The target is an ArsR family transcriptional regulator from Rathayibacter.

Target sequence: MSEYVRPANLTEALDRAIDVLGNRVKVAALLALQEGGATGTELAARLGVSQVLVRYHLVALERLGILTVEPPRSEVDVRRRYFHVDRSALACLVDALNVVLSNTSTEMLPIGGASRTSGLGRADRPAR

Starting design, an antibody Fv with a heavy chain (HC) and a light chain (LC), each numbered sequentially: VH: QVQLLQGGAGLLKPSETLSLTCAVYGGSVSDYNWSWIRQPPGKGLEWIGEILNDGSTNYNPSLESRISISVDTSKNQVFLRVRFVTAADTAVYFCSGVYDDDDLHGAFEIWGQGTMVTVSS VL: DIVMTQSPLSLPVTPGEPASISCRSSQSLRLSEEMSALVWYLQKPGQAPHLLIYLGSNLYSGVPGRFSGSGSGTDFTLKISRVEVEDVGVYYCMQNLELPYTFGQGTKLEIK

A model of the two together, with the target as the first chain:
């Protein structure tokens, strides 16, 4: 029933990024897909992991919008779907980690001389 | 509905090669990942190997050097060969298919009827 | 290899009563809070095994609702809320997290 401890200072965007990029199977799958789309069976063979393990992680990444599938999902049962990385979505996920790096690179400062470290947790910040 | 009909079997002598077939009806052999599972008389189940729909194979290390699994798409059949059999290979052998679907759990949904193989002394 | 251990190995029951079968794995099978790479099969006398439960707790299509699976991590339970005569056979858990896939020893459910 209980979930992993999720410290209060993590935004939802940062927490998602940790869940994805802190997972070895998810990261390995993303690396393998950089060479082009692949089926779950092909990824299981390449990574040396079971079908259920790799497919669980691929479906999780698809739900998050990090992967897309070809052909698209429909009510017709399709035996072979190729998973592709949505590079824009992945970049946004990686960018959510930038709050750990720095507080002030090119971020606009609050008007009136307030703290310069506020507001850096947004996942939609462009990567540097 | 996909059905599996197993063939081959019988009584083997030690050192012979076990050869079994699994014929697929109502579907294409190419649409599934196939496994073989065996069960010695009065004992539990042992997964012995698989062939994936891309043709790659994985074998249980306990038989790895002796086992071969293959598919013949023209006959719509799956094959198992086990070389250099001994009495320890006496078992009922099952073929089983795993549907390659996004909701797939990797569980064995489709089973053949089983083929009894006896290796004499 | 992941070792799967079932208990009890023999389970005599009276029809209409509940039954509970335990399965333990030598390492975690957990995929998520709700899912584990754990499967339950029933092998009725003279038949091939058939699928009951997948991913730890998901009931396979066509399986009667009196069957349920629970547990996560390393400790799993199959329950039958009211045993029927047709439930006789050997129950197997299987892990499908890592190759080679491995089964428990089986639990023979039989009528007293």
């Amino acid at each position: 029933m209980s979930e992993y401890v999720r410290p209060a200072n993590l935004t939802e965007a940062l927490d998602r990024a940790i869940d994805v990029l802190g997972n070895r199977v998810k990261v390995a799958a993303l690396l393998a897909l950089q060479e082009g789309g692949a089926t779950g069976t092909e990824l299981a063979a390449r990574l040396g992991v079971s079908q259920v393990l790799v497919r669980y992680h691929l479906v999780a990444l698809e739900r998050l919008g990090i992967l897309t599938v070809e052909p698209p999902r429909s009510e017709v049962d399709v035996r072979r779907r190729y998973f592709h990385v949505d590079r824009s979505a992945l970049a946004c996920l990686v960018d959510a980690l930038n709050v750990v790096l720095s507080n002030t690179s090119t971020e606009m400062l609050p008007i009136g001389g307030a703290s310069r470290t506020s507001g850096l947790g947004r996942a939609d910040r462009p990567a540097r | 509905q996909v059905q599996l009909l197993q063939g081959g079997a019988g009584l083997l002598k030690p050192s012979e090669t076990l050869s079994l077939t699994c014929a697929v009806y109502g579907g294409s052999v190419s649409d599934y990942n196939w496994s073989w599972i065996r069960q010695p008389p009065g004992k539990g189940l042992e997964w012995i190997g698989e062939i994936l729909n891309d043709g790659s194979t994985n074998y249980n290390p306990s038989l790895e050097s002796r086992i071969s699994i293959s598919v013949d798409t023209s006959k719509n059949q799956v094959f198992l060969r086990v070389r250099f059999v001994t009495a320890a290979d006496t078992a009922v052998y099952f073929c089983s298919g795993v549907y390659d679907d996004d909701d797939l759990h990797g569980a064995f949904e489709i089973w053949g009827q089983g083929t009894m193989v006896t290796v004499s002394s | 290899d992941i070792v799967m251990t079932q208990s009890p190995l023999s389970l005599p029951v009276t029809p209409g009563e509940p039954a509970s079968i335990s399965c333990r794995s030598s390492q975690s099978l957990r995929l998520s809070e709700e899912m584990s790479a754990l499967v339950w099969y029933l092998q009725k006398p003279g038949q091939a095994p058939h699928l009951l439960i997948y991913l730890g707790s998901n009931l396979y299509s066509g399986v009667p609702g009196r069957f349920s699976g629970s547990g996560s991590g390393t400790d799993f339970t199959l329950k039958i809320s009211r045993v029927e005569v047709e439930d006789v056979g050997v129950y197997y858990c299987m892990q499908n997290l890592e190759l080679p896939y491995t089964f428990g020893q089986g639990t023979k459910l039989e009528i007293k």

The structures and the changes in binding described here all come from computation; none has been measured in a laboratory.

## Mutant 1: LC Leu97

The parent, at this point the starting design, has LC Leu97 in CDR-L3. Its backbone hydrogen-bonds to target Ser50, and its side chain rests against target Leu53. What happens with the change Leu97 to Asn?

Result: predicted affinity decreases, so the parent stays. Asn97 has no reliably modelled position. A likely reason is that a polar side chain is a poorer partner for target Leu53 than an apolar one.

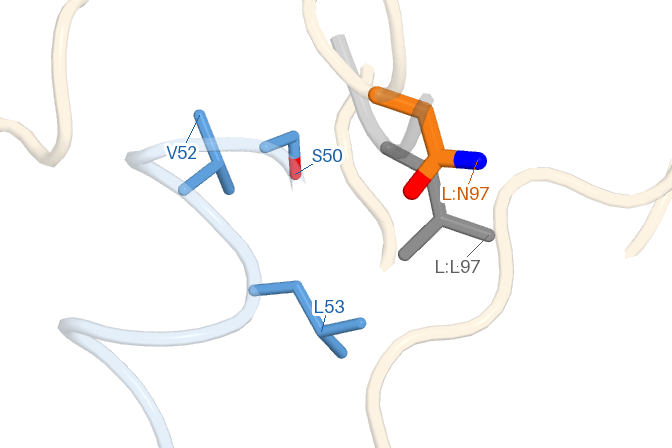
LC Leu97 to Asn beside target Ser50, Val52 and Leu53, with the old side chain in gray, the new one in orange and the target's residues in blue. These views use one predicted model apiece and draw its polar contacts as dashes; some don't hold up in repeat predictions, and the text doesn't count them.

## Mutant 2: HC Asp54

HC Asp54, in CDR-H2, makes only slight contact with target Glu42 and Ala45. Does the change Asp54 to Ile help or hurt?

Result: the change is computed to be favorable, and the mutant becomes the new parent. Ile54 now sits against target Thr41 and Glu42. Elsewhere, HC His105 gains contact with target Val52, while HC Tyr99 loses its contact with target Arg79. The gain probably reflects two things: a negative charge no longer sits near Glu42, and an apolar side chain fills the space.

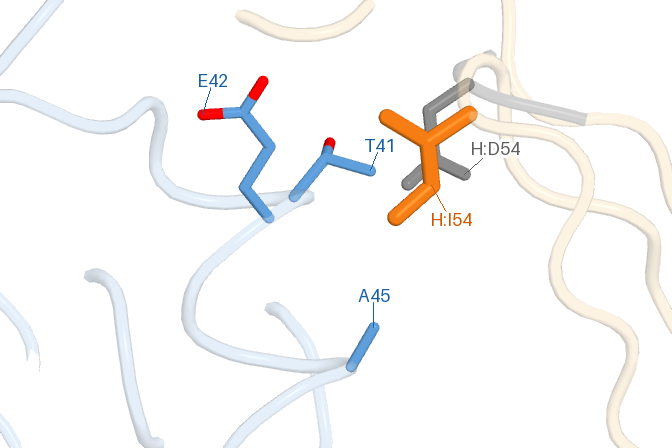
HC Asp54 to Ile beside target Thr41, Glu42 and Ala45.

## Mutant 3: HC Asp103 and LC Leu31

Two changes arrive together. HC Asp103 to Trp alters a CDR-H3 residue with no steady target contact. LC Leu31 to Gly alters a CDR-L1 residue that lies against target Tyr56 and also hydrogen-bonds to it through its backbone. Is the pair an improvement?

Result: the mutant ranks lower than the parent, which is kept. Trp103 still finds no steady contact. Gly31 keeps the backbone hydrogen bond but has no side chain to cover Tyr56, and HC His105 loses target Val52. The missing Leu side chain may explain the drop, though the pair cannot be separated.

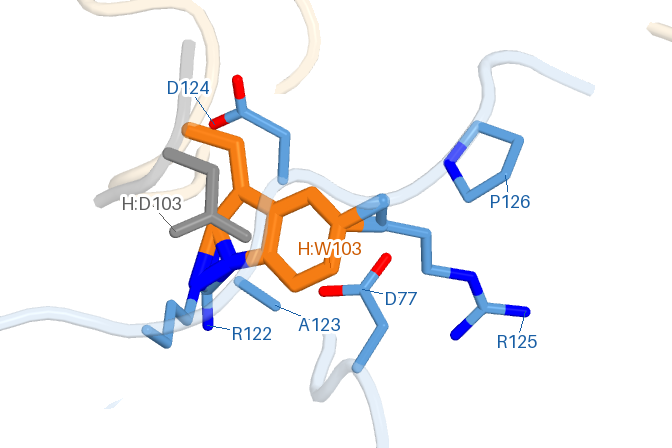
HC Asp103 to Trp, with target Asp77, Arg122, Ala123, Asp124, Arg125 and Pro126.

## Mutant 4: HC Tyr32 and LC Leu97

HC Tyr32, in CDR-H1, has no steady target contact and changes to Ser. LC Leu97, whose backbone hydrogen-bonds to target Ser50, changes to Phe. Can a larger apolar residue serve at LC 97?

Result: this mutant is less likely to bind, by the model, and the parent remains. Phe97 keeps the backbone hydrogen bond. HC Tyr99 gains a hydrogen bond and packing with target Arg79, and LC Leu31 gains contact with target Val52, but HC Asp31 loses its salt bridge with Arg79. That lost charge pairing may contribute; which change is responsible stays open.

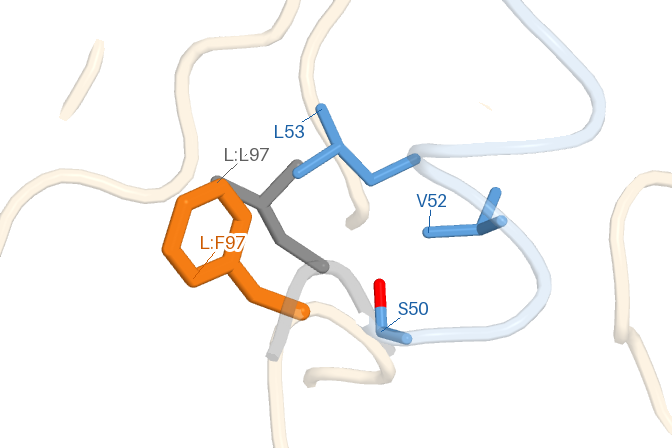
LC Leu97 to Phe beside target Ser50, Val52 and Leu53.

## Mutant 5: HC Asp101 and LC Ser32

HC Asp101, in CDR-H3, sits close to target Asp77, which carries the same charge. It changes to Ser. LC Ser32, in CDR-L1, rests on target Tyr56 and changes to Asp. What does the pair do?

Result: predicted affinity is essentially unchanged, and the parent is kept. Ser101 now touches target Val78. Asp32 stays against Tyr56 and adds a hydrogen bond to it, while LC Glu33 gains contact with target Tyr4. The contacts look somewhat richer, yet they don't explain why the ranking fails to move.

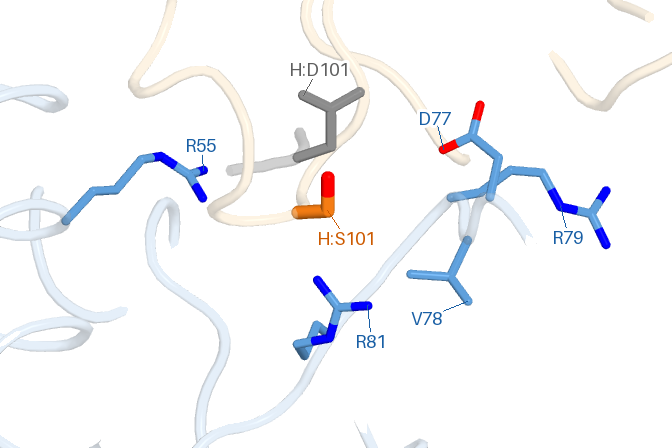
HC Asp101 to Ser, with target Arg55, Asp77, Val78, Arg79 and Arg81.

## Mutant 6: HC Asp100

HC Asp100, in CDR-H3, hydrogen-bonds to target Thr41 and forms a salt bridge with target Arg55. The change is Asp100 to Glu: same charge, longer side chain. Is the extra length useful?

Result: the model sees no real difference, and the parent stays. Glu100 hydrogen-bonds to target Thr39 and Thr41 and to the backbone of Gly40 and Thr41. Toward Arg55 it now offers a backbone hydrogen bond in place of the salt bridge. Elsewhere, HC Tyr99 bonds to the backbone of target Val78, and HC Asp101 pairs with target Arg81. Perhaps the new polar contacts merely offset the lost charge pairing.

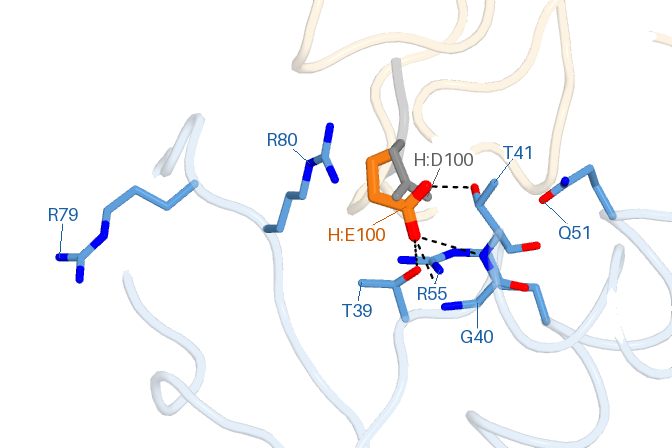
HC Asp100 to Glu, with target Thr39, Gly40, Thr41, Gln51, Arg55, Arg79 and Arg80.

## Mutant 7: HC Asp103 and LC Ser32

HC Asp103, still without a steady target contact, changes to Leu. LC Ser32, which lies against target Tyr56, changes to Phe. Would an aromatic residue pair well with that tyrosine?

Result: predicted affinity is much lower, and the parent is retained. Neither Leu103 nor Phe32 has a reliably modelled position. Losing a small polar residue beside Tyr56 may be part of the cause, but the HC change could contribute too.

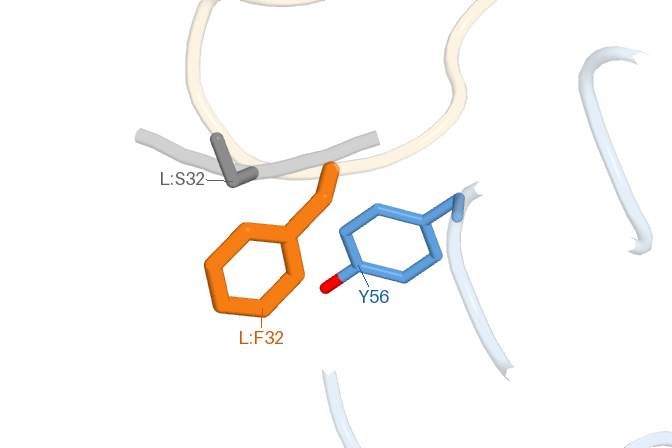
LC Ser32 to Phe beside target Tyr56.

## Mutant 8: LC Leu31

LC Leu31 covers target Tyr56 and hydrogen-bonds to it through its backbone. Here the change Leu31 to Glu comes alone. Does this spot accept a charge?

Result: the change is computed to be strongly unfavorable, so the parent stays. Glu31 cannot be placed with confidence. Most likely, a charged side chain is a poor replacement for an apolar one against the tyrosine.

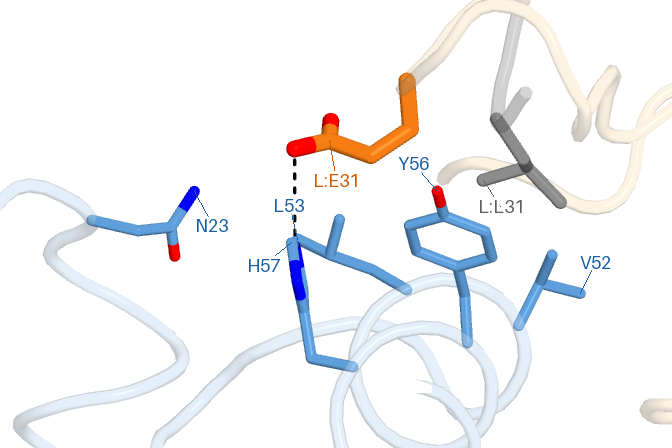
LC Leu31 to Glu, with target Asn23, Val52, Leu53, Tyr56 and His57.

## Mutant 9: HC His105 and HC Gly106

Two neighbors in CDR-H3 change together. HC His105, which touches target Val52, becomes Tyr. HC Gly106, which has no steady target contact, becomes Asp. What does the loop gain or lose?

Result: the mutant ranks higher and becomes the new parent. Tyr105 now lies against target Arg55, and Asp106 reaches target Gln51. A larger aromatic residue and a side chain where there was none plausibly give the loop more to hold, although the credit cannot be divided.

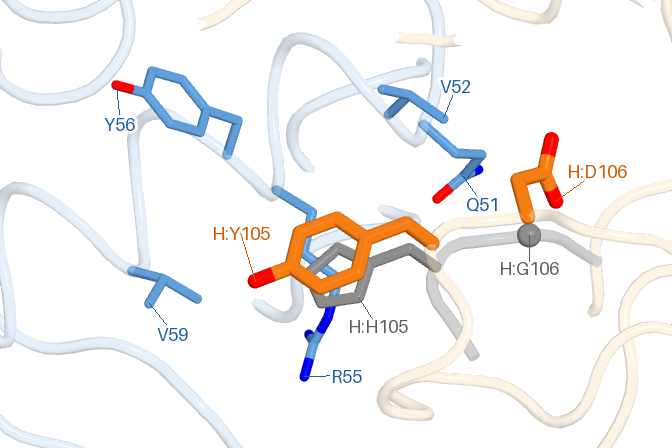
HC His105 to Tyr and HC Gly106 to Asp, with target Gln51, Val52, Arg55, Tyr56 and Val59.

## Mutant 10: HC Ile54 and LC Asn96

HC Ile54 rests on target Thr41 and Glu42 and is trimmed to Val. LC Asn96, in CDR-L3, touches target Val52 and changes to Phe. Is the pair tolerated?

Result: predicted affinity falls, and the parent is kept. Val54 still reaches Thr41 but no longer Glu42. Phe96 keeps Val52 and adds a backbone hydrogen bond to target Ser50, and LC Tyr101 also touches Ser50. In exchange, HC Asn33 loses its hydrogen bond to Thr41, HC Tyr105 loses Arg55 and HC Asp106 loses Gln51. These losses probably outweigh the gains, whichever change sets them off.

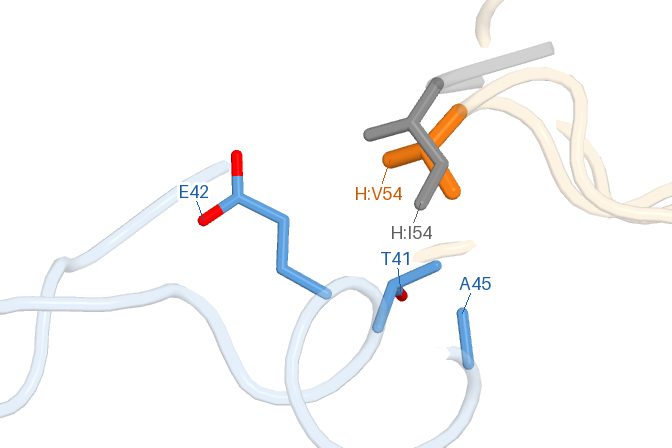
HC Ile54 to Val beside target Thr41, Glu42 and Ala45.

## Mutant 11: HC Asn53 and HC Val98

HC Asn53, in CDR-H2, lies at the edge of target Thr41 and Arg80 with little contact, and changes to Thr. HC Val98, in CDR-H3, has no steady target contact and changes to Ala. Can such quiet positions matter?

Result: predicted affinity increases, and the mutant is the new parent. Thr53 has the same slight contacts as Asn53, and Ala98 still has none that are steady. The contacts don't explain the gain, and the two changes aren't tested apart.

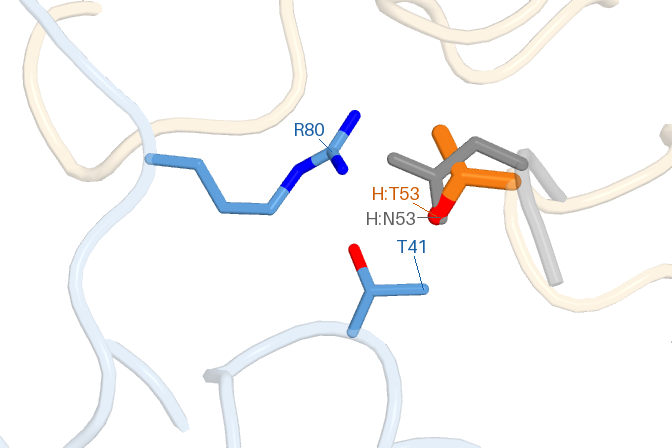
HC Asn53 to Thr beside target Thr41 and Arg80.

## Mutant 12: HC Asn33 and HC Asp102

HC Asn33, in CDR-H1, hydrogen-bonds to target Thr41 and changes to Phe. HC Asp102, in CDR-H3, forms salt bridges with target Arg55 and Arg73 and lies against target Phe83; it changes to Trp. Can aromatic bulk replace polar contacts here?

Result: the mutant is far less likely to bind, by the model, and the parent stays. Phe33 packs against Thr41 and Gln51, and Trp102 against Val59, Arg73 and Phe83, while LC Asn96 loses Val52. Contact is plentiful, but the negative charge facing the arginines is gone, which may be the larger loss.

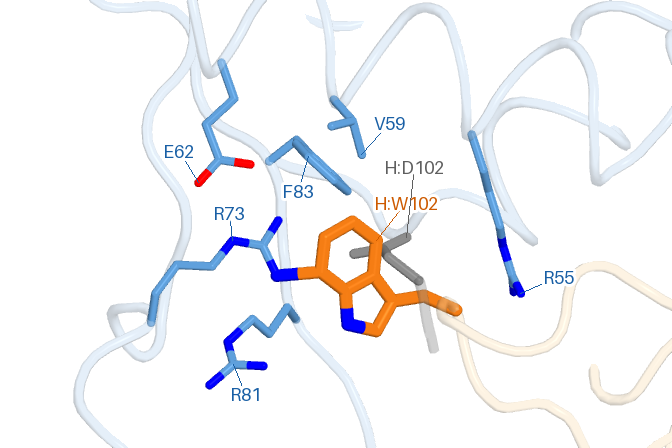
HC Asp102 to Trp, with target Arg55, Val59, Glu62, Arg73, Arg81 and Phe83.

## Mutant 13: HC Tyr105 and HC Asp106

HC Tyr105 now lies against target Arg55 and Tyr56, and HC Asp106 against target Gln51. The changes are Tyr105 to Asp and Asp106 to Gly. How much does this pair matter?

Result: predicted affinity is lower, and the parent is retained. Asp105 and Gly106 each make only slight contact with target Val52, and LC Asn96 loses its own contact there. Losing the aromatic side chain is a likely cause, with the loss at 106 possibly adding to it.

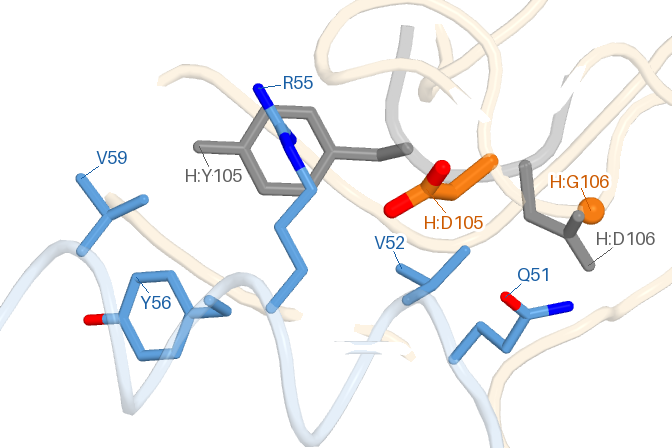
HC Tyr105 to Asp and HC Asp106 to Gly, with target Gln51, Val52, Arg55, Tyr56 and Val59.

## Mutant 14: LC Leu31

LC Leu31 now touches both target Val52 and Tyr56 and keeps its backbone hydrogen bond to Tyr56. The single change is Leu31 to Trp. Is a bigger apolar residue better?

Result: the change is computed to be highly unfavorable, and the parent stays. Trp31 still touches Val52 and Tyr56, but the backbone hydrogen bond disappears. LC Met35 loses Tyr56 and LC Asn96 loses Val52, even as HC Asp31 gains a salt bridge and other contacts with target Arg79. Trp is probably too large to fit without disturbing its neighbors.

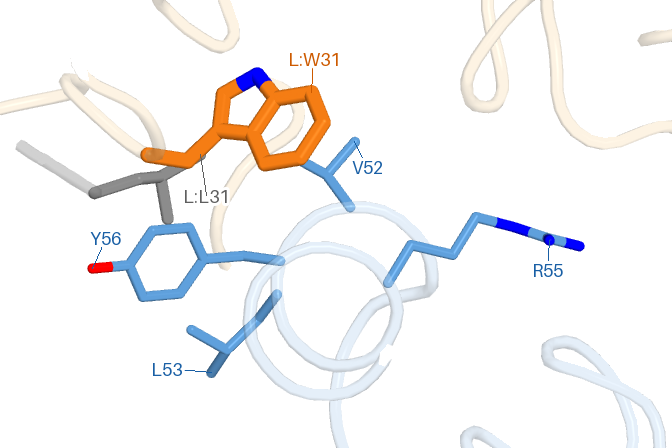
LC Leu31 to Trp beside target Val52, Leu53, Arg55 and Tyr56.

## Mutant 15: LC Ser32 and LC Glu33

LC Ser32 rests on target Tyr56 and changes to Val. Next to it, LC Glu33 makes slight contact with target Ser2 and changes to Ser. Does the loop keep its place?

Result: the mutant ranks far lower, and the parent is kept. Val32 still touches Tyr56, and Ser33 has no steady contact, but the whole modelled pose shifts. HC Asp31 gains contacts with target Arg79, while the backbone hydrogen bonds from HC Ser30 to target Arg80 and from HC Asp101 to target Arg55 are lost, as is LC Asn96's contact with Val52. Reduced polarity in this loop may contribute, but neither change is isolated.

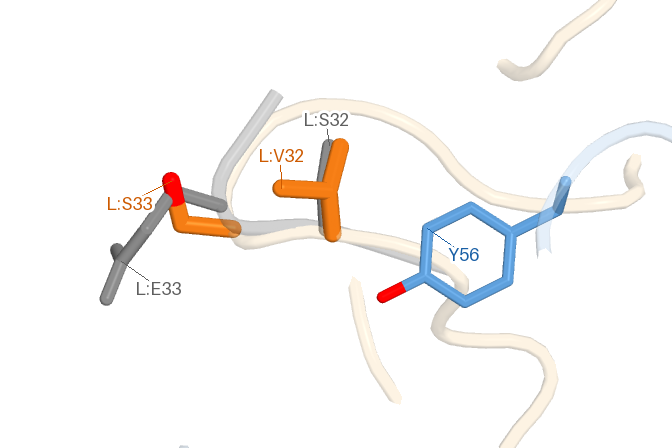
LC Ser32 to Val and LC Glu33 to Ser beside target Tyr56, with the old binder laid onto the new pose.

## Mutant 16: HC Leu52 and HC Tyr105

HC Leu52, in CDR-H2, rests on target Thr41 and changes to Phe. HC Tyr105, against target Arg55 and Tyr56, changes to Trp. Do two larger aromatics improve matters?

Result: predicted affinity holds steady, and the parent stays. Phe52 spreads over Thr41, Ala44, Ala45 and Gln51, and Trp105 adds Val52 to its earlier contacts, while LC Ser32 loses Tyr56. Added size seems to bring no net advantage here.

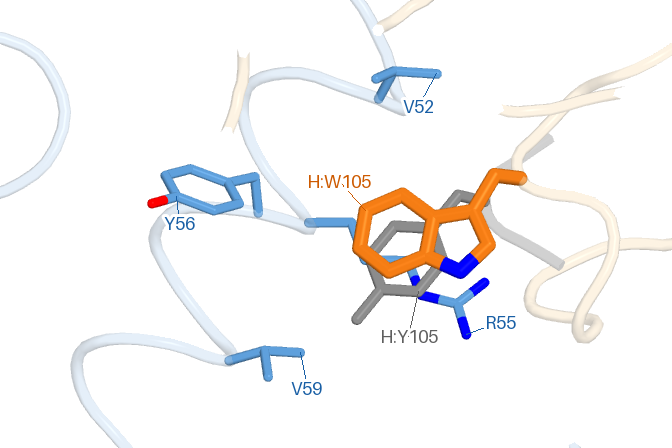
HC Tyr105 to Trp, with target Val52, Arg55, Tyr56 and Val59.

## The final design

The overall best is the parent from mutant 11. It carries HC Asp54 to Ile, His105 to Tyr, Gly106 to Asp, Asn53 to Thr and Val98 to Ala. It is predicted to bind far better than the starting design, with moderate confidence in the modelled interface.

Final design: VH: QVQLLQGGAGLLKPSETLSLTCAVYGGSVSDYNWSWIRQPPGKGLEWIGEILTIGSTNYNPSLESRISISVDTSKNQVFLRVRFVTAADTAVYFCSGAYDDDDLYDAFEIWGQGTMVTVSS VL: DIVMTQSPLSLPVTPGEPASISCRSSQSLRLSEEMSALVWYLQKPGQAPHLLIYLGSNLYSGVPGRFSGSGSGTDFTLKISRVEVEDVGVYYCMQNLELPYTFGQGTKLEIK

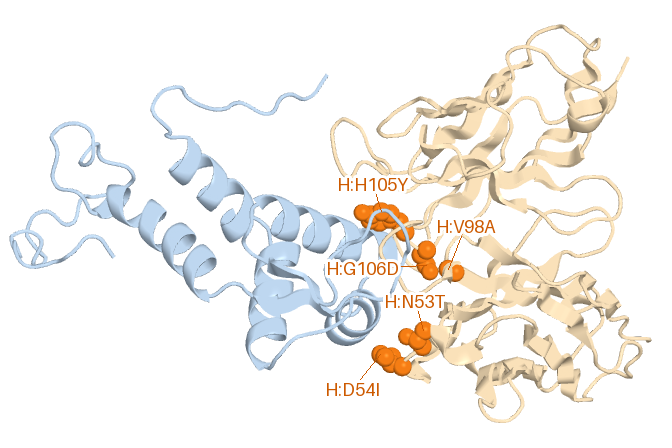
The whole final complex, with the target in pale blue, the binder in pale orange and the side chains that differ from the start as orange spheres.

## What this target wants from a binder

The predictions favor a heavy chain that brings negative charge to the target's arginines. HC Asp100 and Asp102 pair with Arg55, and Asp102 also with Arg73. Glu at 100 is about as good as Asp; Trp at 102 accompanies a large loss, though HC Asn33 changes with it. Around Thr41, an apolar residue at HC 54 is favored over Asp. Ile looks better than Val, but Val is tried only alongside another change.

At HC 105, an aromatic residue suits Arg55 and Tyr56. Tyr and Trp rank alike, while His and Asp appear in the weaker versions, always with a second change. Asp at HC 106 may help through Gln51.

On the light chain, position 31 wants a mid-sized apolar side chain for Val52 and Tyr56: Glu and Trp are each strongly disfavored alone, and Gly does poorly in a pair. Position 32 seems to prefer small or polar residues, since Ser and Asp fare alike while Phe and Val fall far behind, all in pairs. Leu is the best residue tried at position 97, where Asn alone is worse and Phe is worse in a pair.

What to avoid, then, is charge or excess bulk at LC 31, and the loss of negative charge facing the arginines. More contact does not reliably mean stronger predicted binding.